Minibinder variants against a Verrucomicrobiota hydrogenase maturation protease

The binder covers a mostly helical surface of the target, a hydrogenase maturation protease from Verrucomicrobiota. Nonpolar side chains from helices and a nearby loop form a patch there, with charged residues at its edges.

Target sequence: MERGLQSASPGRLPEAMSHREPGMEESRCGRKPSFLVIGYGNTLRRDDGVGPRVAEAVAALNLPGVATLTCQQLSPEHADPIARAERVVFVDAAVDAPREVQLRPLVPGETTQLMAHAADPRTMLALAREVFGHAPAAWWLTIPAAELGFGEELSPAAQRGLSEAVAQIQALRG

Starting binder, 64 residues: MDDEEFYRKIIKIVDFLIEFFREEGIPGSEIKRVADKYKKRYRGNPREFVKAVVEELRKLVKER

Predicted complex (target, then binder):
């Protein structure tokens, strides 16, 4: 299996996009990115993929100063881009209650030593702070997951949550 | 960054990695072994150190 060999160099996606300029913005640019949206979840498990789908929808808006990342689960190397941002929103599916989209502020560090979960955004913030010297203002946006079977299709509820989440991210950005 | 500051960051990184990989079944001694492998190579560069160690630990998880 040669998956790692296949796309590492030719894709150069971050370098091809992020190394040019933050766009044709003429304001006080030089700060990058001011706002990072990270959507995580398994896109092959129906509504568990809603986080990545929100990040993709935000990326399609081409908002100035906004960067997006998608992944299946949060991982220690994500602490680097987190530490470079001024603000970060983590977008995730919620499988228990409540039944509505929720946007909550997060703080780093408090639960890092006690946590058993490698994928917790508070752990990423703690790593960003402790190793890279900066933890941005952070929020956790959760979207109710109604269906978790195999497949890529979002339920109607998750689709409505996606639309609401994008609107809340735009409102938070200002 | 001086060596003492880098070493302190390595200790913190290893502590976080132990928590990140605990449910994957990688023992802390193995995480320390991988960290020791890369600490001289990435002296003064914690960002690249984290990337290299995580990549190797992911391979170990995948191959189990």
């Amino acid at each position: 299996m040669e998956r790692g060999l296949q796309s590492a160099s030719p894709g150069r996606l971050p370098e091809a996009m992020s190394h040019r300029e933050p766009g044709m913005e003429e304001s006080r640019c030089g700060r990058k990115p001011s706002f990072l949206v990270i959507g995580y979840g398994n896109t092959l498990r129906r509504d568990d993929g809603v986080g990545p789908r929100v990040a993709e929808a935000v990326a399609a808006l081409n908002l100035p100063g906004v960067a997006t990342l998608t992944c299946q689960q949060l991982s220690p190397e994500h602490a680097d881009p987190i530490a470079r941002a001024e603000r970060v929103v983590f977008v995730d599916a919620a499988v228990d209650a409540p039944r509505e989209v929720q946007l909550r502020p997060l703080v780093p560090g408090e639960t890092t030593q006690l946590m058993a979960h490698a994928a917790d955004p508070r752990t990423m913030l703690a790593l960003a702070r402790e190793v890279f010297g900066h933890a941005p203002a952070a929020w956790w946006l959760t979207i109710p997951a109604a269906e978790l079977g195999f497949g890529e299709e979002l339920s109607p509820a998750a689709q409505r949550g996606l639309s609401e989440a994008v609107a809340q991210i735009q409102a938070l950005r200002g | 960054m001086d060596d003492e500051e880098f070493y302190r960051k390595i200790i913190k990184i290893v502590d976080f990695l132990i928590e990140f990989f605990r449910e994957e079944g990688i023992p802390g001694s193995e995480i320390k072994r991988v960290a020791d492998k890369y600490k001289k190579r990435y002296r003064g560069n914690p960002r690249e150190f984290v990337k290299a160690v995580v990549e190797e630990l992911r391979k170990l998880v995948k191959e189990r």

The binder meets this surface with helices 1 and 3. Helix 1 runs across the target's Val131, Leu127, Ala118 and Pro76, while helix 3 faces Pro76, Phe132 and the acidic Glu77 and Asp80. All structures here are computed, and effects on binding are inferred from those models rather than measured. Mutations are always in the binder, and each variant is compared with the parent, the best design up to that point.

Variant 1. E19H replaces a helix 1 glutamate that only grazes the target's Met115. Predicted affinity is essentially unchanged, and the parent stays. His19 makes equally little contact with Met115, and the binder's Val50 loses touch with the target's Pro76. Position 19 seems too peripheral for its negative charge to matter much.

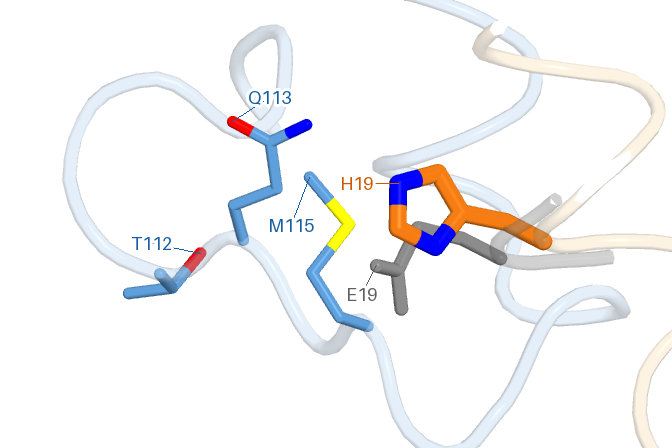
E19H near the target's Thr112, Gln113 and Met115, with the old side chain in gray, the new one in orange and target residues in blue. Each close-up shows one of several predicted models, with close polar atoms joined by dashes; some don't hold up in repeat predictions, and the text doesn't count them.

Variant 2. F20V changes a helix 1 phenylalanine that rests against the target's Pro76, Ala118, Thr123 and Met124. The variant underperforms in silico and is dropped. It cannot be placed on the target with confidence, so its contacts are unknown. Valine is nonpolar too, but probably too short to cover the surface that the ring spans.

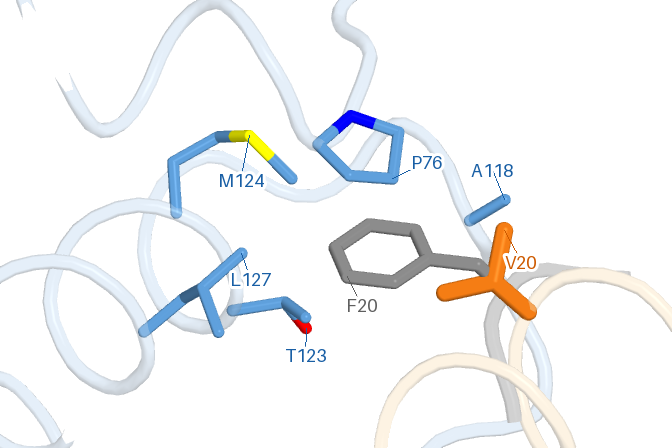
F20V, laid onto the parent's pose, with the target's Pro76, Ala118, Thr123, Met124 and Leu127.

Variant 3. K9R+K12Y alters two lysines on helix 1. Lys9 hydrogen-bonds to the backbone of the target's Val131, and Lys12 forms a salt bridge with the target's Glu130. The pair is predicted to strengthen binding greatly, and the variant becomes the parent. Arg9 keeps the hydrogen bond and also lies against Val131, while Tyr12 packs on Leu127 and Glu130. The binder shifts, bringing its Ile13, Phe16 and Arg47 against the target's Leu127, Ala118 and Arg84, respectively, and taking Val50 off Pro76. Broader packing may be worth more than an exposed salt bridge, though neither mutation can be credited alone.

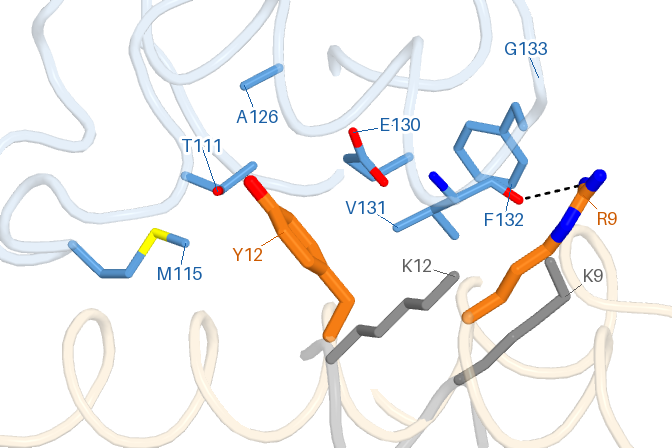
K9R+K12Y with target residues including Ala126, Glu130, Val131 and Phe132.

Variant 4. F16Y adds a hydroxyl to a helix 1 ring that sits among the target's Pro76, Met115, Ala118, Thr123, Met124 and Leu127. Predicted affinity is higher, and the mutation is carried forward. Tyr16 no longer packs on the methionines, but keeps the other partners and hydrogen-bonds to the backbone of Ala118. The binder's Tyr12 also reaches the target's Val131. The gain probably comes from the hydroxyl finding a polar partner while the ring still covers nonpolar surface.

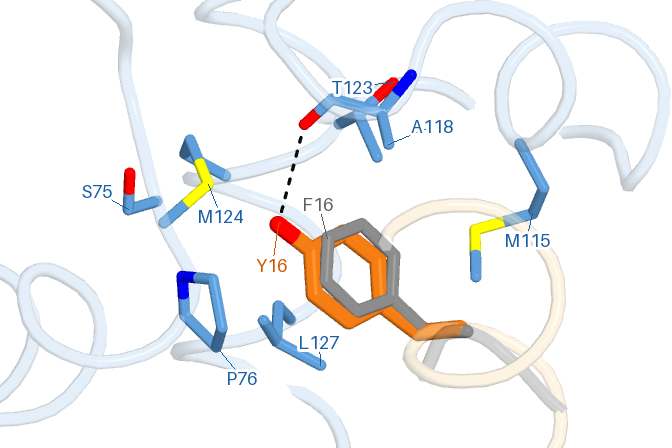
F16Y among target residues including Pro76, Ala118, Thr123 and Leu127.

Variant 5. R9G+Y16A changes Arg9, which holds the target's Val131 by packing and a backbone hydrogen bond, and Tyr16, which bonds to Ala118 and packs around it. This variant is predicted to bind far more weakly and is discarded. No reliable pose emerges. Glycine and alanine presumably leave both sites empty, and glycine may also loosen the helix, but these effects cannot be separated.

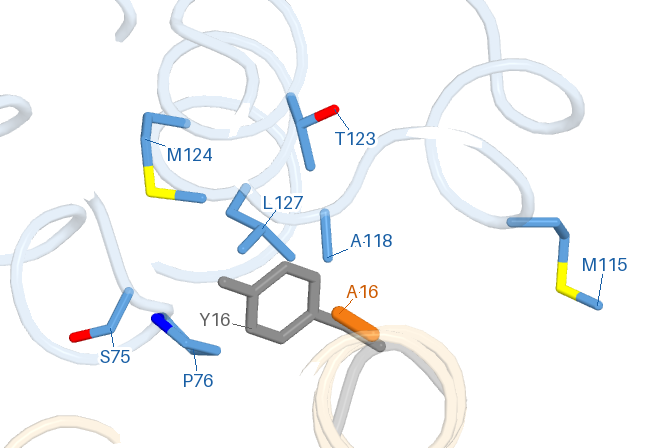
Y16A with target residues including Pro76, Ala118, Thr123 and Leu127.

Variant 6. L60M swaps a helix 3 leucine that has no lasting contact with the target. The variant performs about the same in silico, so the parent is kept. Met60 also stays clear of the target. Elsewhere, the binder's Tyr12 and Glu19 pick up the target's Met115 and Ala116, and Arg47 stops packing on Asp80, with no evident net effect.

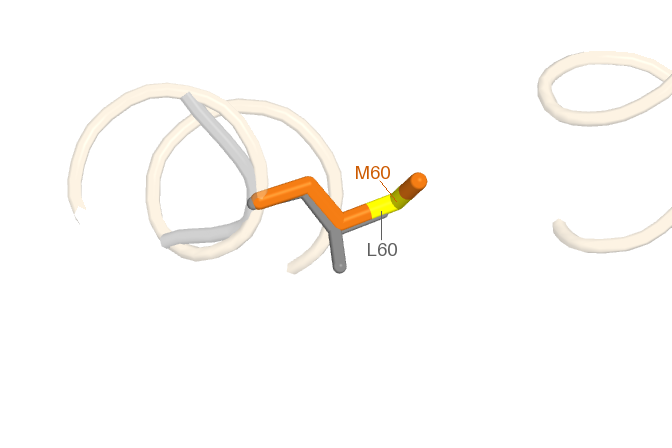
L60M, with no target residue close enough to be drawn.

Variant 7. R8K+R9Y replaces neighbouring arginines on helix 1. Arg8 forms a salt bridge with the target's Glu130 and hydrogen-bonds to its backbone, while Arg9 bonds to and packs on Val131. The combination is expected to reduce affinity sharply and is not kept. The binder's placement becomes uncertain. Lysine retains the charge at position 8 but offers fewer hydrogen-bond donors, and a rigid tyrosine may not reach the backbone as Arg9 does. Either could be responsible.

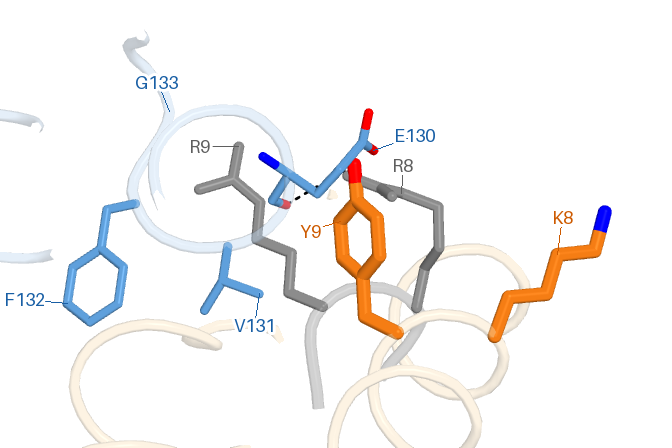
R8K+R9Y beside the target's Glu130, Val131, Phe132 and Gly133.

Variant 8. D15R+Y16D changes Asp15, which just brushes the target's Met115, and Tyr16, which contacts Pro76, Ala118, Thr123 and Leu127. Predicted affinity is much lower, and the parent stands. The modelled complex is too uncertain to show contacts. A short, charged aspartate is a likely misfit for the largely nonpolar site of the ring, although Arg15 may contribute.

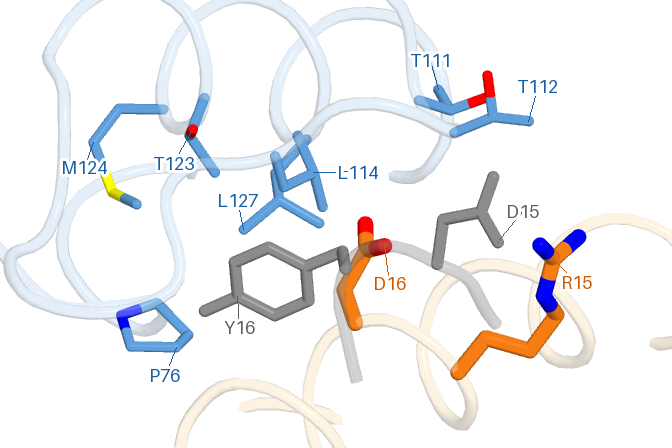
D15R+Y16D with target residues including Pro76, Thr123, Met124 and Leu127.

Variant 9. I13M+D15N modifies Ile13, which packs on the target's Leu127 and Val131, and Asp15, which lightly touches Met115. The variant outperforms the parent in silico and takes its place. Met13 has the same partners as the isoleucine, and Asn15 makes no consistent target contact, so the contacts do not explain the gain. A flexible methionine might fit more closely, or removing a negative charge might help.

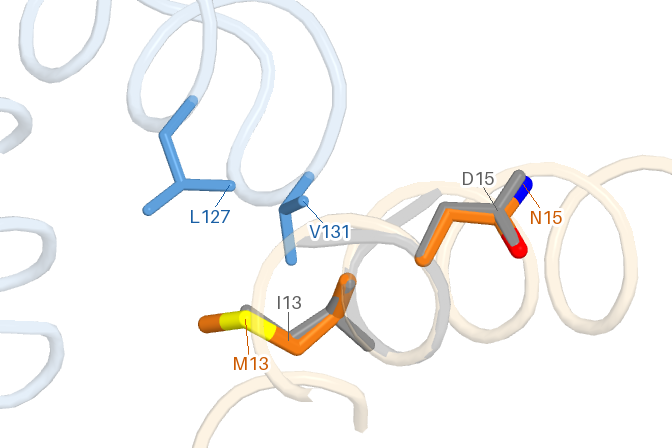
I13M+D15N, with the old binder laid onto the new pose, beside the target's Leu127 and Val131.

Variant 10. R9V+E24N replaces Arg9, still bonded to the target's Val131, and Glu24, which has no regular partner on the target. The mutations are predicted to weaken binding severely and are dropped. No dependable pose is found. Valine's side chain cannot donate a hydrogen bond, which makes position 9 the likelier cause. Glycine and tyrosine there accompany similar losses, though each also comes with a second mutation.

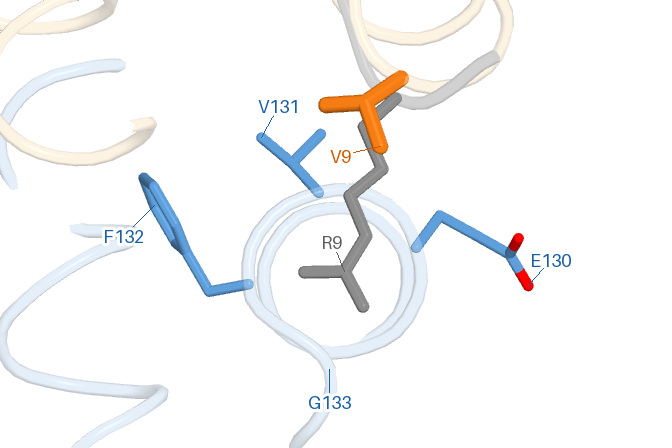
R9V, laid onto the parent's pose, with the target's Glu130, Val131, Phe132 and Gly133.

Variant 11. E19V+P46I changes Glu19, now resting on the target's Met115, and Pro46 of helix 3, which packs on the target's Phe132. Predicted affinity holds about level, and the parent remains. Val19 only skims Ala118, and Ile46 packs on Val131 instead of Phe132. These edge positions appear to trade one modest contact for another.

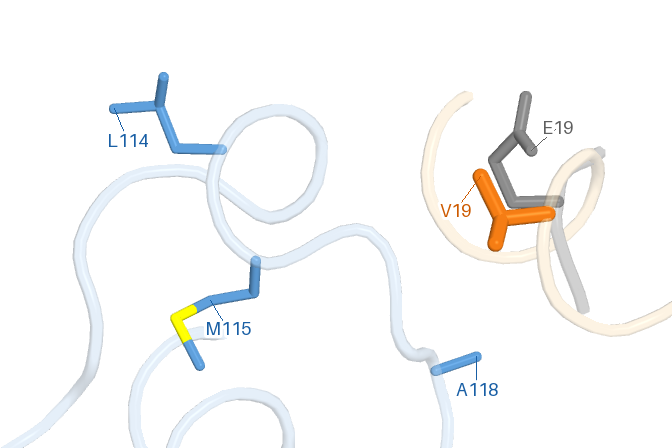
E19V near the target's Leu114, Met115 and Ala118.

Variant 12. L17Q replaces a helix 1 leucine that packs on the target's Pro76. The variant underperforms in silico by a wide margin and is set aside. Gln17 still touches Pro76. The binder's Arg58 gains a hydrogen bond to the target's Ser75, while Tyr12 loses Val131. Contact alone is evidently not enough: a polar amide is probably costly to bury against the proline ring, and may also disturb packing between the binder's helices.

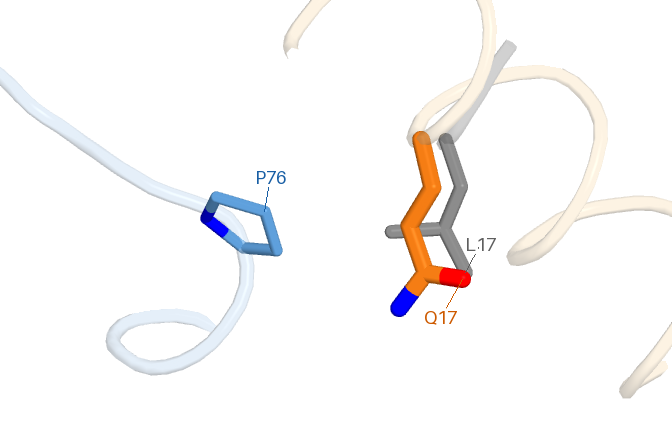
L17Q against the target's Pro76.

Variant 13. L17E+R22K changes the same leucine on the target's Pro76, along with Arg22, which does not consistently touch the target. Binding is predicted to be far weaker, so neither mutation is kept. The binder has no convincing pose. Given the result with glutamine alone, a charged glutamate at position 17 is the more plausible cause than the conservative change at 22.

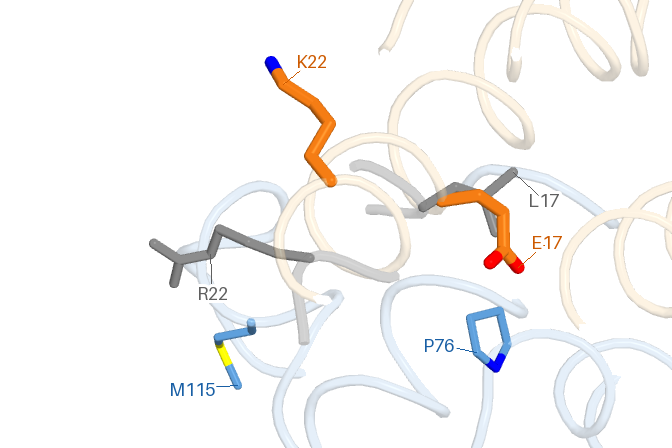
L17E+R22K with the target's Pro76 and Met115.

Variant 14. F20K+V54I alters Phe20, which in this parent covers the target's Gln73, Ser75, Pro76 and Ala118, and Val54 of helix 3, which packs on Pro76 and Glu77. The pair is expected to reduce affinity, and the parent is retained. Lys20 makes only glancing contact with Gln73 and Pro76, Ile54 keeps the valine's partners, and the binder's Pro46 comes off the target's Phe132. As with F20V, losing the broad ring is the likely problem, though V54I is not tested separately.

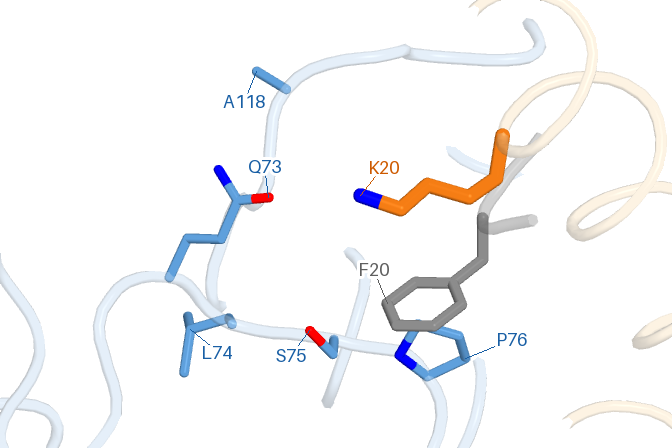
F20K with the target's Gln73, Leu74, Ser75, Pro76 and Ala118.

Variant 15. K62Y replaces a lysine near the end of helix 3 that has no stable target contact. The mutation is predicted to leave binding much as it is, and the parent stays. Tyr62 finds no steady partner either, so the ring seems to have nothing to cover.

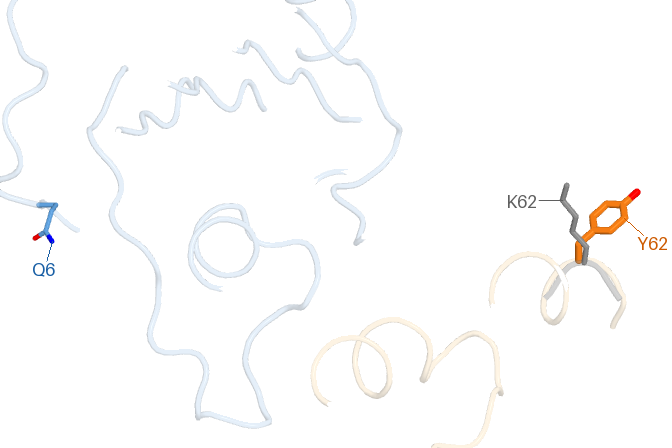
K62Y with the target's Gln6.

Variant 16. R47Y+V61I changes two helix 3 residues. Arg47 forms a salt bridge with the target's Asp80 and packs on Asp80, Phe132 and the like-charged Arg84, while Val61 lies off the interface. Predicted affinity is far lower, and the variant is discarded. Tyr47 still packs on Asp80 and Phe132 but cannot form the salt bridge, and Ile61 remains away from the target. The pose moves, and the binder's Tyr12 loses the target's Val131. The charge pair probably helps to position the binder, although an indirect effect of V61I is possible.

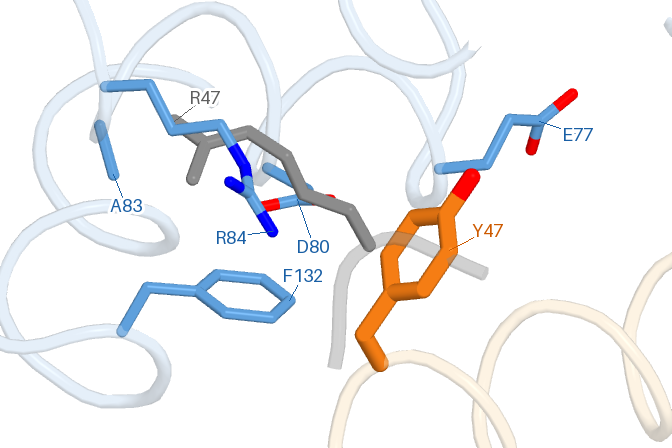
R47Y with target residues including Asp80, Arg84 and Phe132.

Variant 17. E24M+V54G replaces Glu24, which has no settled target contact, and Val54, which lies against the target's Pro76 and Glu77. The variant is predicted to bind more weakly and is not carried forward. Met24 only brushes the target's Gln73, and Gly54 loses the valine's contacts. Glycine likely leaves a gap and may destabilize helix 3, though the two mutations are not tested apart.

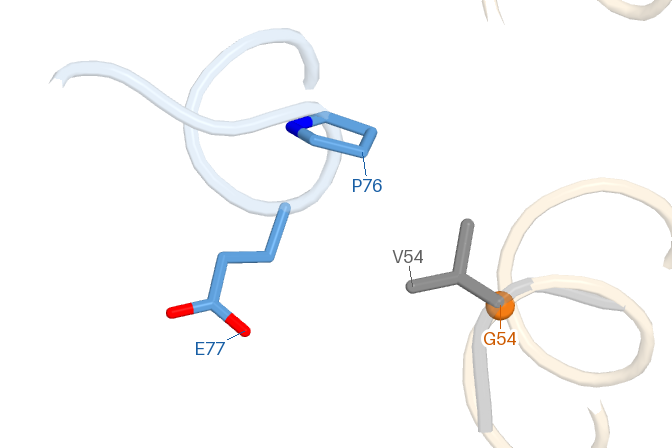
V54G beside the target's Pro76 and Glu77.

The best design overall is variant 9, which carries K9R+K12Y+I13M+D15N+F16Y. It is predicted to bind far more tightly than the starting binder, and its interface is modelled with confidence.

Final sequence: MDDEEFYRRIIYMVNYLIEFFREEGIPGSEIKRVADKYKKRYRGNPREFVKAVVEELRKLVKER

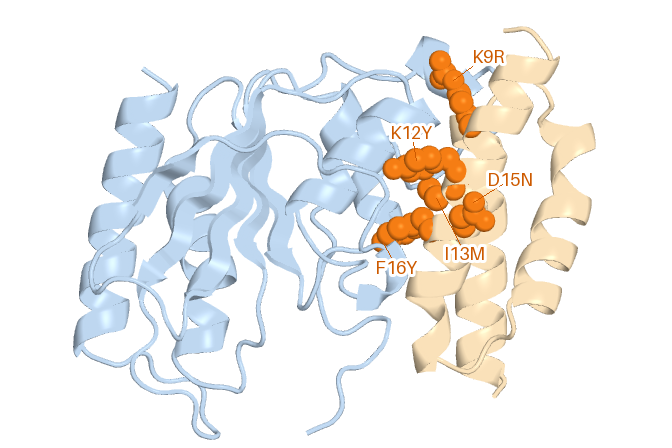
The final complex, with the target in pale blue, the binder in pale orange and the side chains that differ from the start as orange spheres.

Against this target, the predictions favor a helix 1 that combines broad nonpolar packing with hydrogen bonds to the target's backbone. On the binder, that means arginine at 9 for the target's Val131, tyrosine at 12 and methionine at 13 over Leu127 and Val131, and tyrosine at 16 bonded to Ala118. Arg8, which pairs with the target's Glu130 in an earlier parent, also seems worth keeping. Around the target's Pro76, the models prefer leucine at 17, a large ring at 20 and a nonpolar side chain at 54. Helix 3 adds salt bridges from Arg47 to the target's Asp80 and from Arg58 to Glu77, though position 58 is never varied.

The predictions argue against polar residues at 17, giving up the ring at 16 or 20, replacing Arg9 or Arg47, and glycine at 54. The evidence is most direct for positions 16, 17 and 20, where single mutations change the outcome, and the rest is inferred from pairs. The substitutions tried at binder positions 19, 46, 60 and 62 make little difference to predicted affinity.